The surface to be covered lies on the FimD/PapC C-terminal domain-containing protein from Vitreoscilla massiliensis: a patch of strands and adjoining loops, where hydrophobic side chains sit among charged ones. The binder is a nanobody, with variable loops CDR1, CDR2 and CDR3. All structures and binding outcomes here are predictions, untested by experiment.

Target: MAPYSGAAVKVKFETKRGYPVLISLAPEVSLPLGAEVLDENNEVVGMVGQGNQLYVRVSKVQGVLRIANAACKIVYDISDVSEQDQLIRLRGVCRNEEA

Starting nanobody: QVQLVESGGGLVQAGGSLRLSCAASGATDRIKIMTWFRQAPGKEREFVAAVYLGLGETTYLPSVKGRFTISRDNAKNTVYLQMSSLKPEDTAVYYCGGRRRGVDNDPESVDYWGQGTQVTVSS

Structure prediction before any mutation:
Amino acid sequence: MAPYSGAAVKVKFETKRGYPVLISLAPEVSLPLGAEVLDENNEVVGMVGQGNQLYVRVSKVQGVLRIANAACKIVYDISDVSEQDQLIRLRGVCRNEEA
Amino acid sequence: QVQLVESGGGLVQAGGSLRLSCAASGATDRIKIMTWFRQAPGKEREFVAAVYLGLGETTYLPSVKGRFTISRDNAKNTVYLQMSSLKPEDTAVYYCGGRRRGVDNDPESVDYWGQGTQVTVSS
């Protein structure tokens, strides 16, 4: 059970249709709960939830995500989906990529 | 229905270079991420490098970054791993993997595997 509260923001910024994605990362990396997930434009697209899960809404079918205050870059590709508003579930490993 | 074939492995002295190739055939339009993994004797398969075919983005295992370069030739449906400054610890069977979606570094999510090519680095 993964509540996605606070995702609805009205007023003040452009509302974009997007793809809701849940990325489950392996437990080898401890991520800060509630940390913001940023896109390549440094815009917040979601947050880190319990269990190293990233709850994000992305506007592109492929892109790059970064986790605030963590050395974690995530490159994703969901371009094999056609037209969906269903939650997309992905599994991955977040390793420190900054060297 | 998809076939991945690795080539270019061999025996090389430390400090040397090799270029591995992974040729993809069949219904390859579905492959979005091409990944190299390696497995040394007695160890689990380890992520090495990936290229996201749509974005062109690449990712690397930290210990190979700066020494290895993944690249692709879309006309030949082939992905390369250029390995330079090779060390004895790079000795392993190198596997090409293909994925239809997701993130690059989970071997349990690889949709297609090649058969592997041996790389041996002598001191």
């Amino acid at each position: 059970m993964a509540p996605y509260s606070g995702a609805a923001v009205k007023v003040k910024f452009e509302t974009k249709r997007g793809y809701p994605v849940l990325i489950s990362l392996a437990p080898e990396v401890s991520l800060p709960l509630g940390a913001e997930v940023l896109d390549e434009n440094n815009e917040v697209v979601g947050m880190v939830g319990q269990g190293n899960q990233l709850y994000v809404r992305v506007s592109k079918v492929q892109g790059v995500l970064r986790i605030a205050n963590a050395a974690c870059k995530i490159v994703y590709d969901i371009s094999d989906v056609s037209e969906q508003d269903q939650l997309i579930r992905l599994r991955g490993v977040c390793r420190n990529e900054e060297a | 229905q998809v076939q991945l074939v690795e080539s270019g492995g061999g025996l090389v002295q430390a400090g040397g270079s090799l270029r591995l190739s992974c040729a993809a055939s069949g219904a390859t339009d579905r492959i979005k991420i091409m990944t190299w993994f390696r497995q040394a004797p007695g160890k689990e398969r380890e992520f090495v490098a990936a290229v996201y075919l749509g974005l062109g983005e690449t990712t690397y295992l930290p210990s190979v970054k700066g020494r290895f370069t993944i690249s692709r030739d879309n006309a030949k449906n082939t992905v390369y791993l250029q390995m330079s400054s090779l060390k004895p610890e790079d000795t392993a069977v190198y596997y090409c993997g293909g994925r239809r979606r997701g993130v690059d570094n989970d071997p349990e999510s690889v949709d297609y595997w090649g058969q592997g090519t041996q790389v041996t680095v002598s001191s």

Numbering runs sequentially along each chain, not by an antibody scheme. Every step makes changes to the baseline, the best nanobody so far.

Problem 1. The starting design has no reliable placement on the target. What do R101L and V103W, both in CDR3, do?

Solution. They bring a predicted loss. Placement remains uncertain, so no contacts explain it.

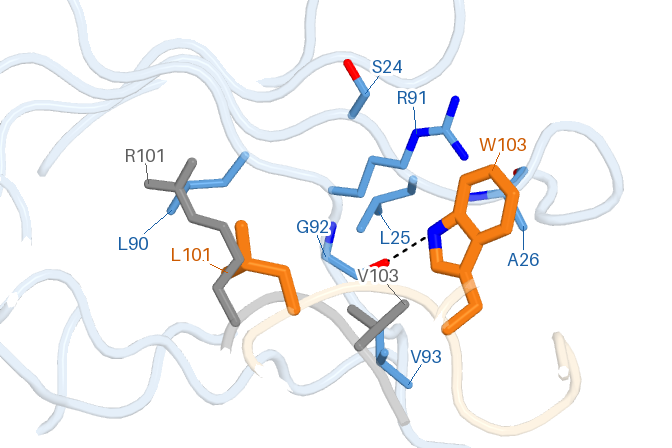
R101L and V103W near target L90, R91 and V93, with the old binder overlaid on the new pose (old side chains gray, new orange, target blue). The close-ups each come from a single predicted structure, whose polar contacts are dashed; the text follows the consensus of the predictions, so the two can differ.

Problem 2. From the same start, what about T58K in CDR2 with V103P?

Solution. This is expected to be a stronger binder and becomes the baseline. P103 rests against target R91, while K58 finds no lasting partner. Proline may help by stiffening CDR3, though neither change is tested alone.

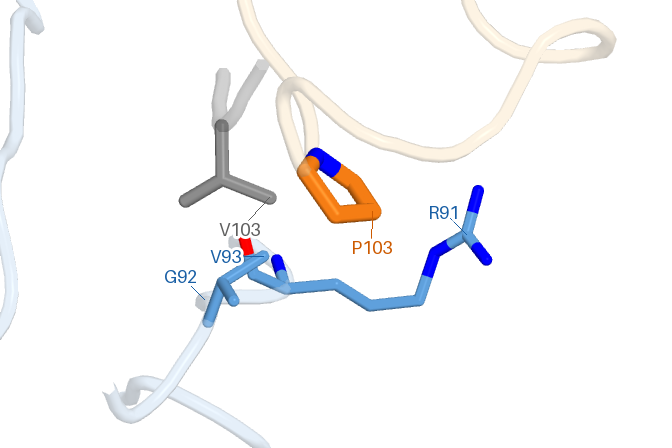
V103P near target R91, G92 and V93, with the old binder overlaid on the new pose.

Problem 3. In CDR3, D106 forms a salt bridge with target R91, and S109 hydrogen-bonds to it. What follows from D106Y and S109D?

Solution. A large predicted gain follows, and both changes are kept. D109 takes over the salt bridge, and Y106 lies against target R91 and G92. Binder P103 leaves R91, G102 forms a backbone hydrogen bond with target D77, and Y52 engages target V75 and Y76. Moving the acid plausibly preserves charge pairing while making room for aromatic packing.

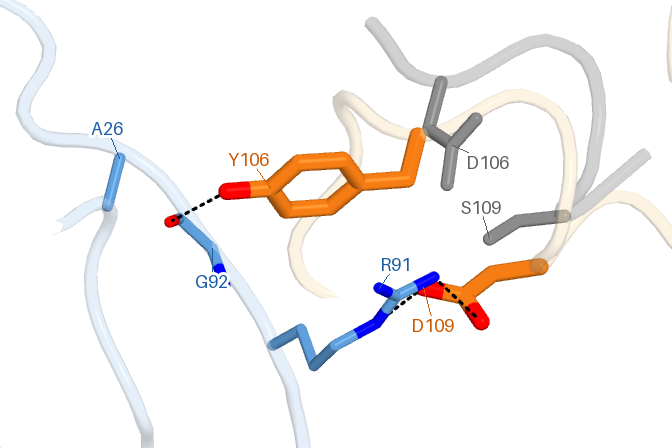
D106Y and S109D beside target A26, R91 and G92.

Problem 4. E57 in CDR2 touches target V64 and V75 and pairs with K73; R101 touches target L90 and pairs with D80. How do E57L and R101H fare?

Solution. The variant is expected to be a much weaker binder, with no dependable placement. Leucine is uncharged and histidine mostly so, which probably costs both salt bridges.

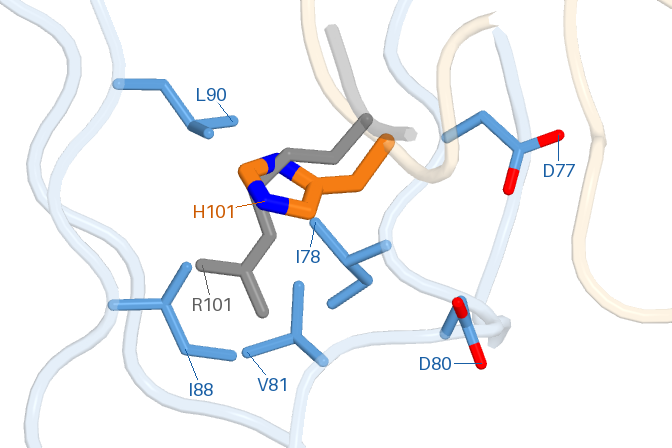
R101H near target D80, V81 and L90.

Problem 5. T59 in CDR2 contacts target V75 and R95, while P103 now contacts target I74, L90 and G92. What happens with T59D and P103T?

Solution. The result is a predicted loss. D59 pairs with target R95 but leaves V75, whose backbone now hydrogen-bonds to T103. Meanwhile binder D104 loses its salt bridge to R95, and framework F47 its contact there. The new acid may simply compete for an arginine already engaged.

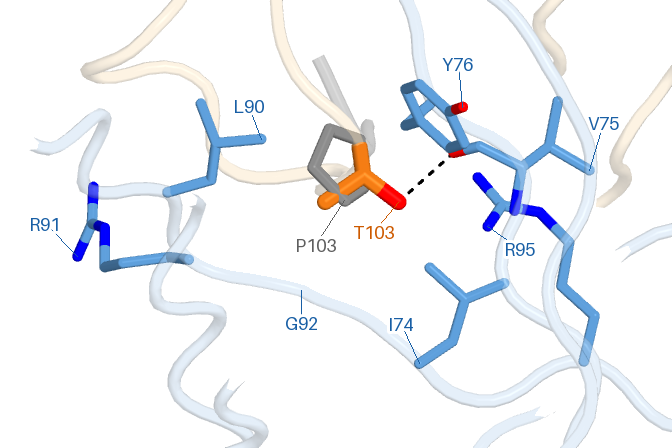
P103T among target I74, V75, Y76 and L90.

Problem 6. L55 in CDR2 sits against target Q62 and G63, with a backbone hydrogen bond to Q62. What if L55M joins P103V, replacing the proline beside target I74, L90 and G92?

Solution. The predicted loss is large. M55 keeps its contacts and adds target V75; V103 trades target L90 for Y76. These modest shifts hardly explain the result, though losing proline's rigidity would fit both this step and the previous one.

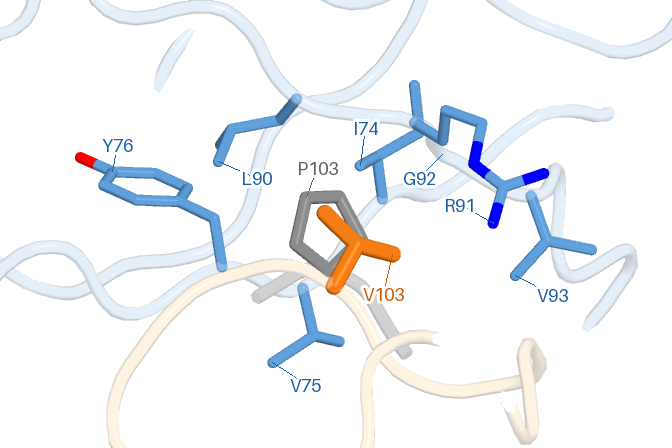
P103V among target I74, Y76, L90 and G92.

Problem 7. Y52 in CDR2 lies along target V75, Y76 and D77, hydrogen-bonding to the V75 backbone; D109 pairs with target R91. What do Y52L and D109S yield?

Solution. They yield a much weaker predicted binder that cannot be placed reliably. Losing the ring, the charge or both may be responsible.

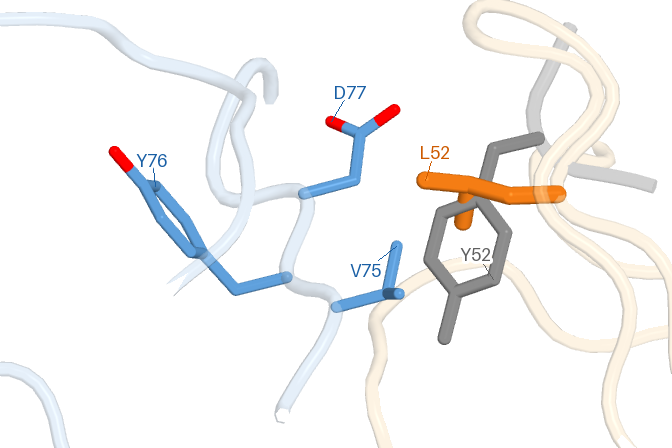
Y52L beside target V75, Y76 and D77.

Problem 8. R101 pairs with target D80, and G102 bonds backbone to backbone with target D77. How about R101T with G102I?

Solution. A large predicted loss results, and the pose becomes uncertain. Threonine cannot form the salt bridge, and branched isoleucine may obstruct the close approach of the backbones.

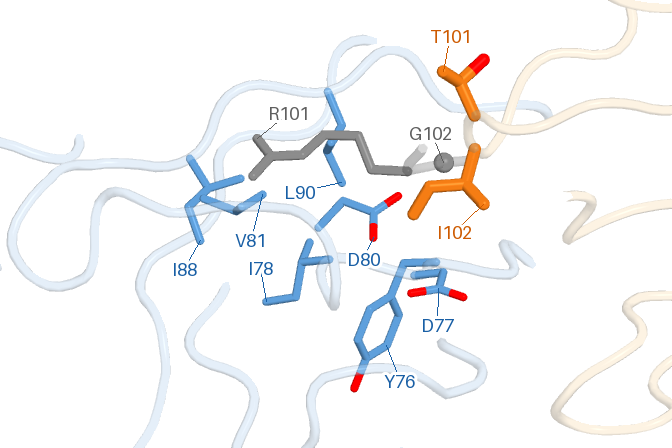
R101T and G102I near target D77, D80 and L90.

Problem 9. L55 covers target Q62 and G63, and D109 pairs with target R91. What is the effect of L55N and D109V?

Solution. Binding is expected to be far weaker, and no clear pose emerges. Making a packing residue polar and stripping an acid of its charge could each contribute.

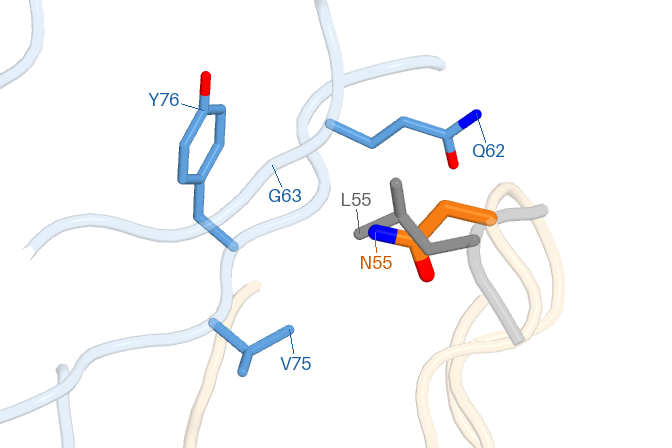
L55N near target Q62, G63 and V75.

Problem 10. K32 in CDR1 touches target D77, and Y106 touches target R91 and G92. Where do K32Y and Y106W lead?

Solution. They lead to a large predicted loss, without a trustworthy placement. Tryptophan may be too bulky here, or lysine may suit the acidic neighbour better than tyrosine does.

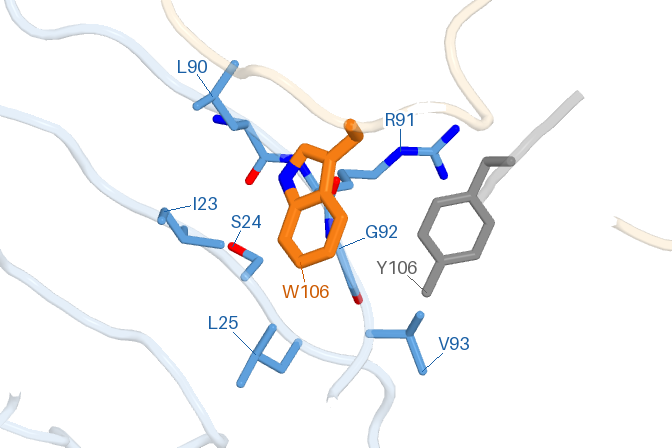
Y106W near target L90, R91 and G92, with the variant overlaid on the earlier pose.

Problem 11. With K32 against target D77 and D109 paired with target R91, what do K32R and D109Y do?

Solution. This design is expected to be a much weaker binder, and its pose is unresolved. K32R preserves charge, so suspicion falls on losing D109, although arginine's different shape could matter.

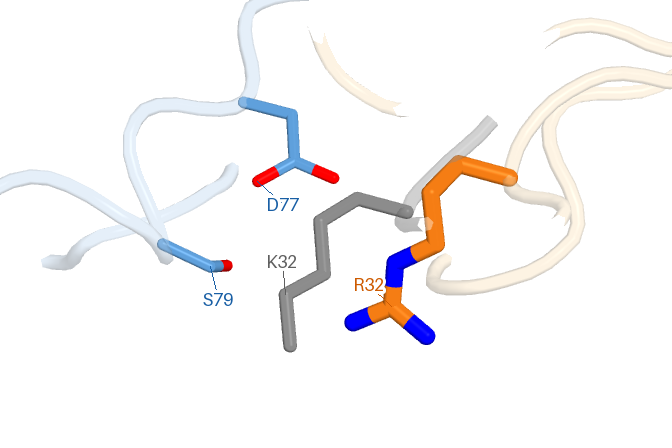
K32R beside target D77 and S79.

Problem 12. G102 bonds to the backbone of target D77, and Y106 covers target R91 and G92. What comes of G102A and Y106S?

Solution. The predicted loss is large, leaving no convincing placement. Serine lacks the ring's packing surface, and even alanine may disfavor a backbone shape that glycine allows.

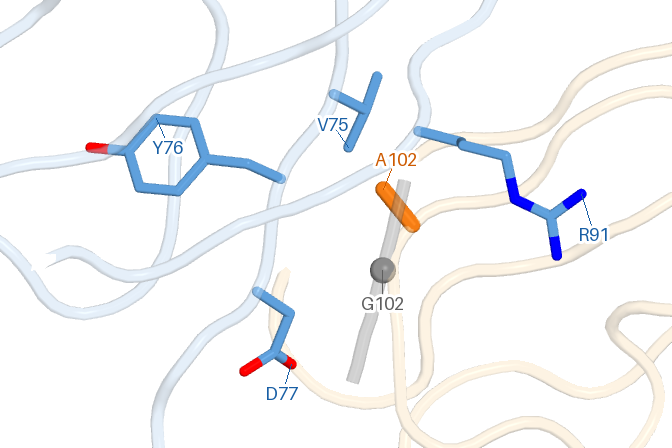
G102A near target V75, Y76 and D77.

Problem 13. Suppose G102A, at the backbone contact with target D77, comes instead with D104N, replacing a CDR3 partner of target R95. What then?

Solution. Again a far weaker binder is expected, with no settled pose. Glycine's loss is the common thread, but asparagine also removes a charge, so the cause stays open.

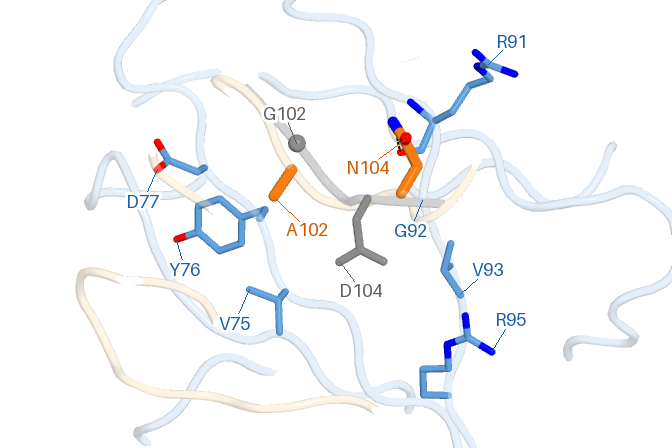
G102A and D104N near target D77, R91 and R95.

Problem 14. Y52 hydrogen-bonds to target V75 and touches Y76 and D77; L55 meets target Q62 and G63. How do Y52F and L55I compare?

Solution. They give a predicted gain and enter the baseline. F52 still covers target V75 and Y76, and I55 still covers target Q62 and G63, but neither keeps its hydrogen bond. Hydrophobic fit seems to matter more here than those bonds, though the credit cannot be divided.

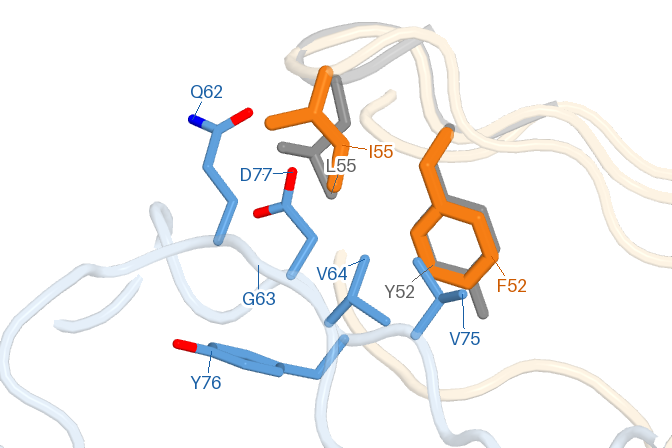
Y52F and L55I beside target Q62, G63, V75 and Y76.

Problem 15. T59 touches target V75 and R95, and G102 bonds with target D77. What results from T59R and G102E?

Solution. There is a large predicted loss, and placement becomes unreliable. Each change puts a charge near a like charge on the target, so repulsion is plausible, as is crowding.

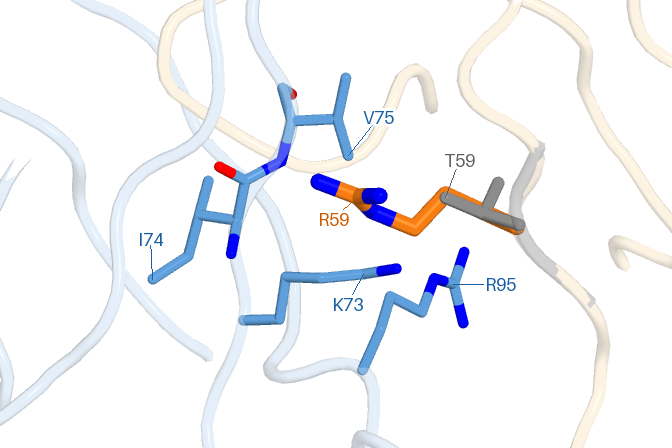
T59R near target K73, V75 and R95, with the variant overlaid on the earlier pose.

Problem 16. In CDR3, R100 only grazes target D80, whereas R101 pairs with it and touches L90. What do R100H and R101F bring?

Solution. The variant is expected to be a much weaker binder. H100 touches target D80, and F101 lies against target V81 and L90. Binder R30 now pairs with D80, while framework K65 loses its hydrogen bond to target N96. The substitute contacts apparently cannot make up for the arginines.

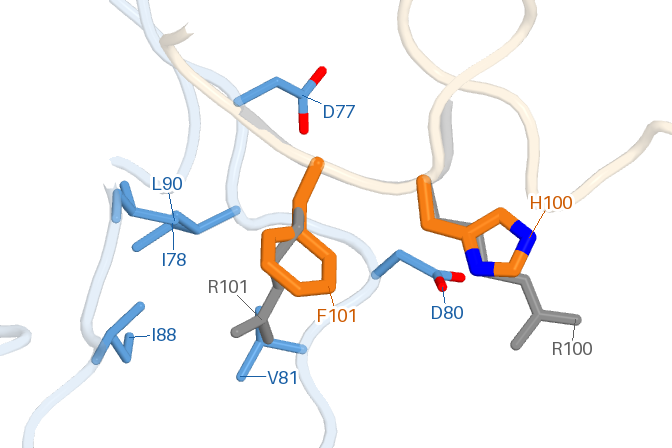
R100H and R101F near target D80, V81 and L90.

The best design comes from step 14. It carries Y52F, L55I, T58K, V103P, D106Y and S109D, has a confidently modelled interface, and is expected to be a much stronger binder than the start.

Final nanobody: QVQLVESGGGLVQAGGSLRLSCAASGATDRIKIMTWFRQAPGKEREFVAAVFLGIGEKTYLPSVKGRFTISRDNAKNTVYLQMSSLKPEDTAVYYCGGRRRGPDNYPEDVDYWGQGTQVTVSS

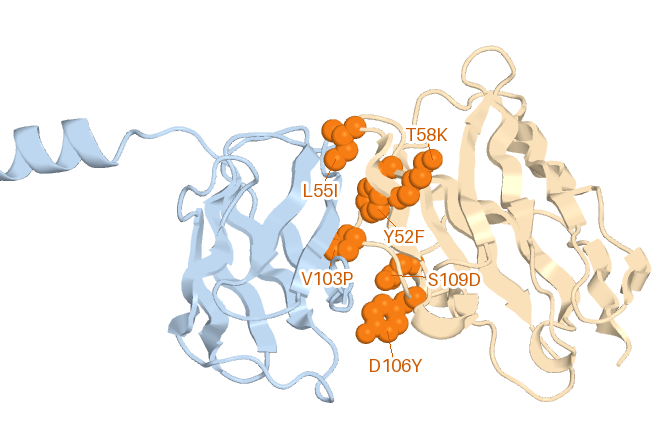
The final complex, with the target pale blue, the binder pale orange and side chains that differ from the start as orange spheres.

The predictions favor an interface carried by CDR2 and CDR3, with hydrophobic packing accompanied by matched charges. On the binder, that means acids at 57 for target K73, at 104 for target R95, and at 108 and 109 for target R91, plus arginine at 101 for target D80. Packing is served by phenylalanine at 52, isoleucine at 55 and tyrosine at 106, with lysine at 32 and threonine at 59 retained. Glycine at 102 and proline at 103 appear to shape CDR3 for backbone bonding to target D77 and contact with target I74 and L90.

Because changes come in pairs, these preferences are inferences. Together they argue against neutralizing salt-bridge partners, adding a side chain at 102, replacing the proline, or assuming that an extra contact means a predicted gain.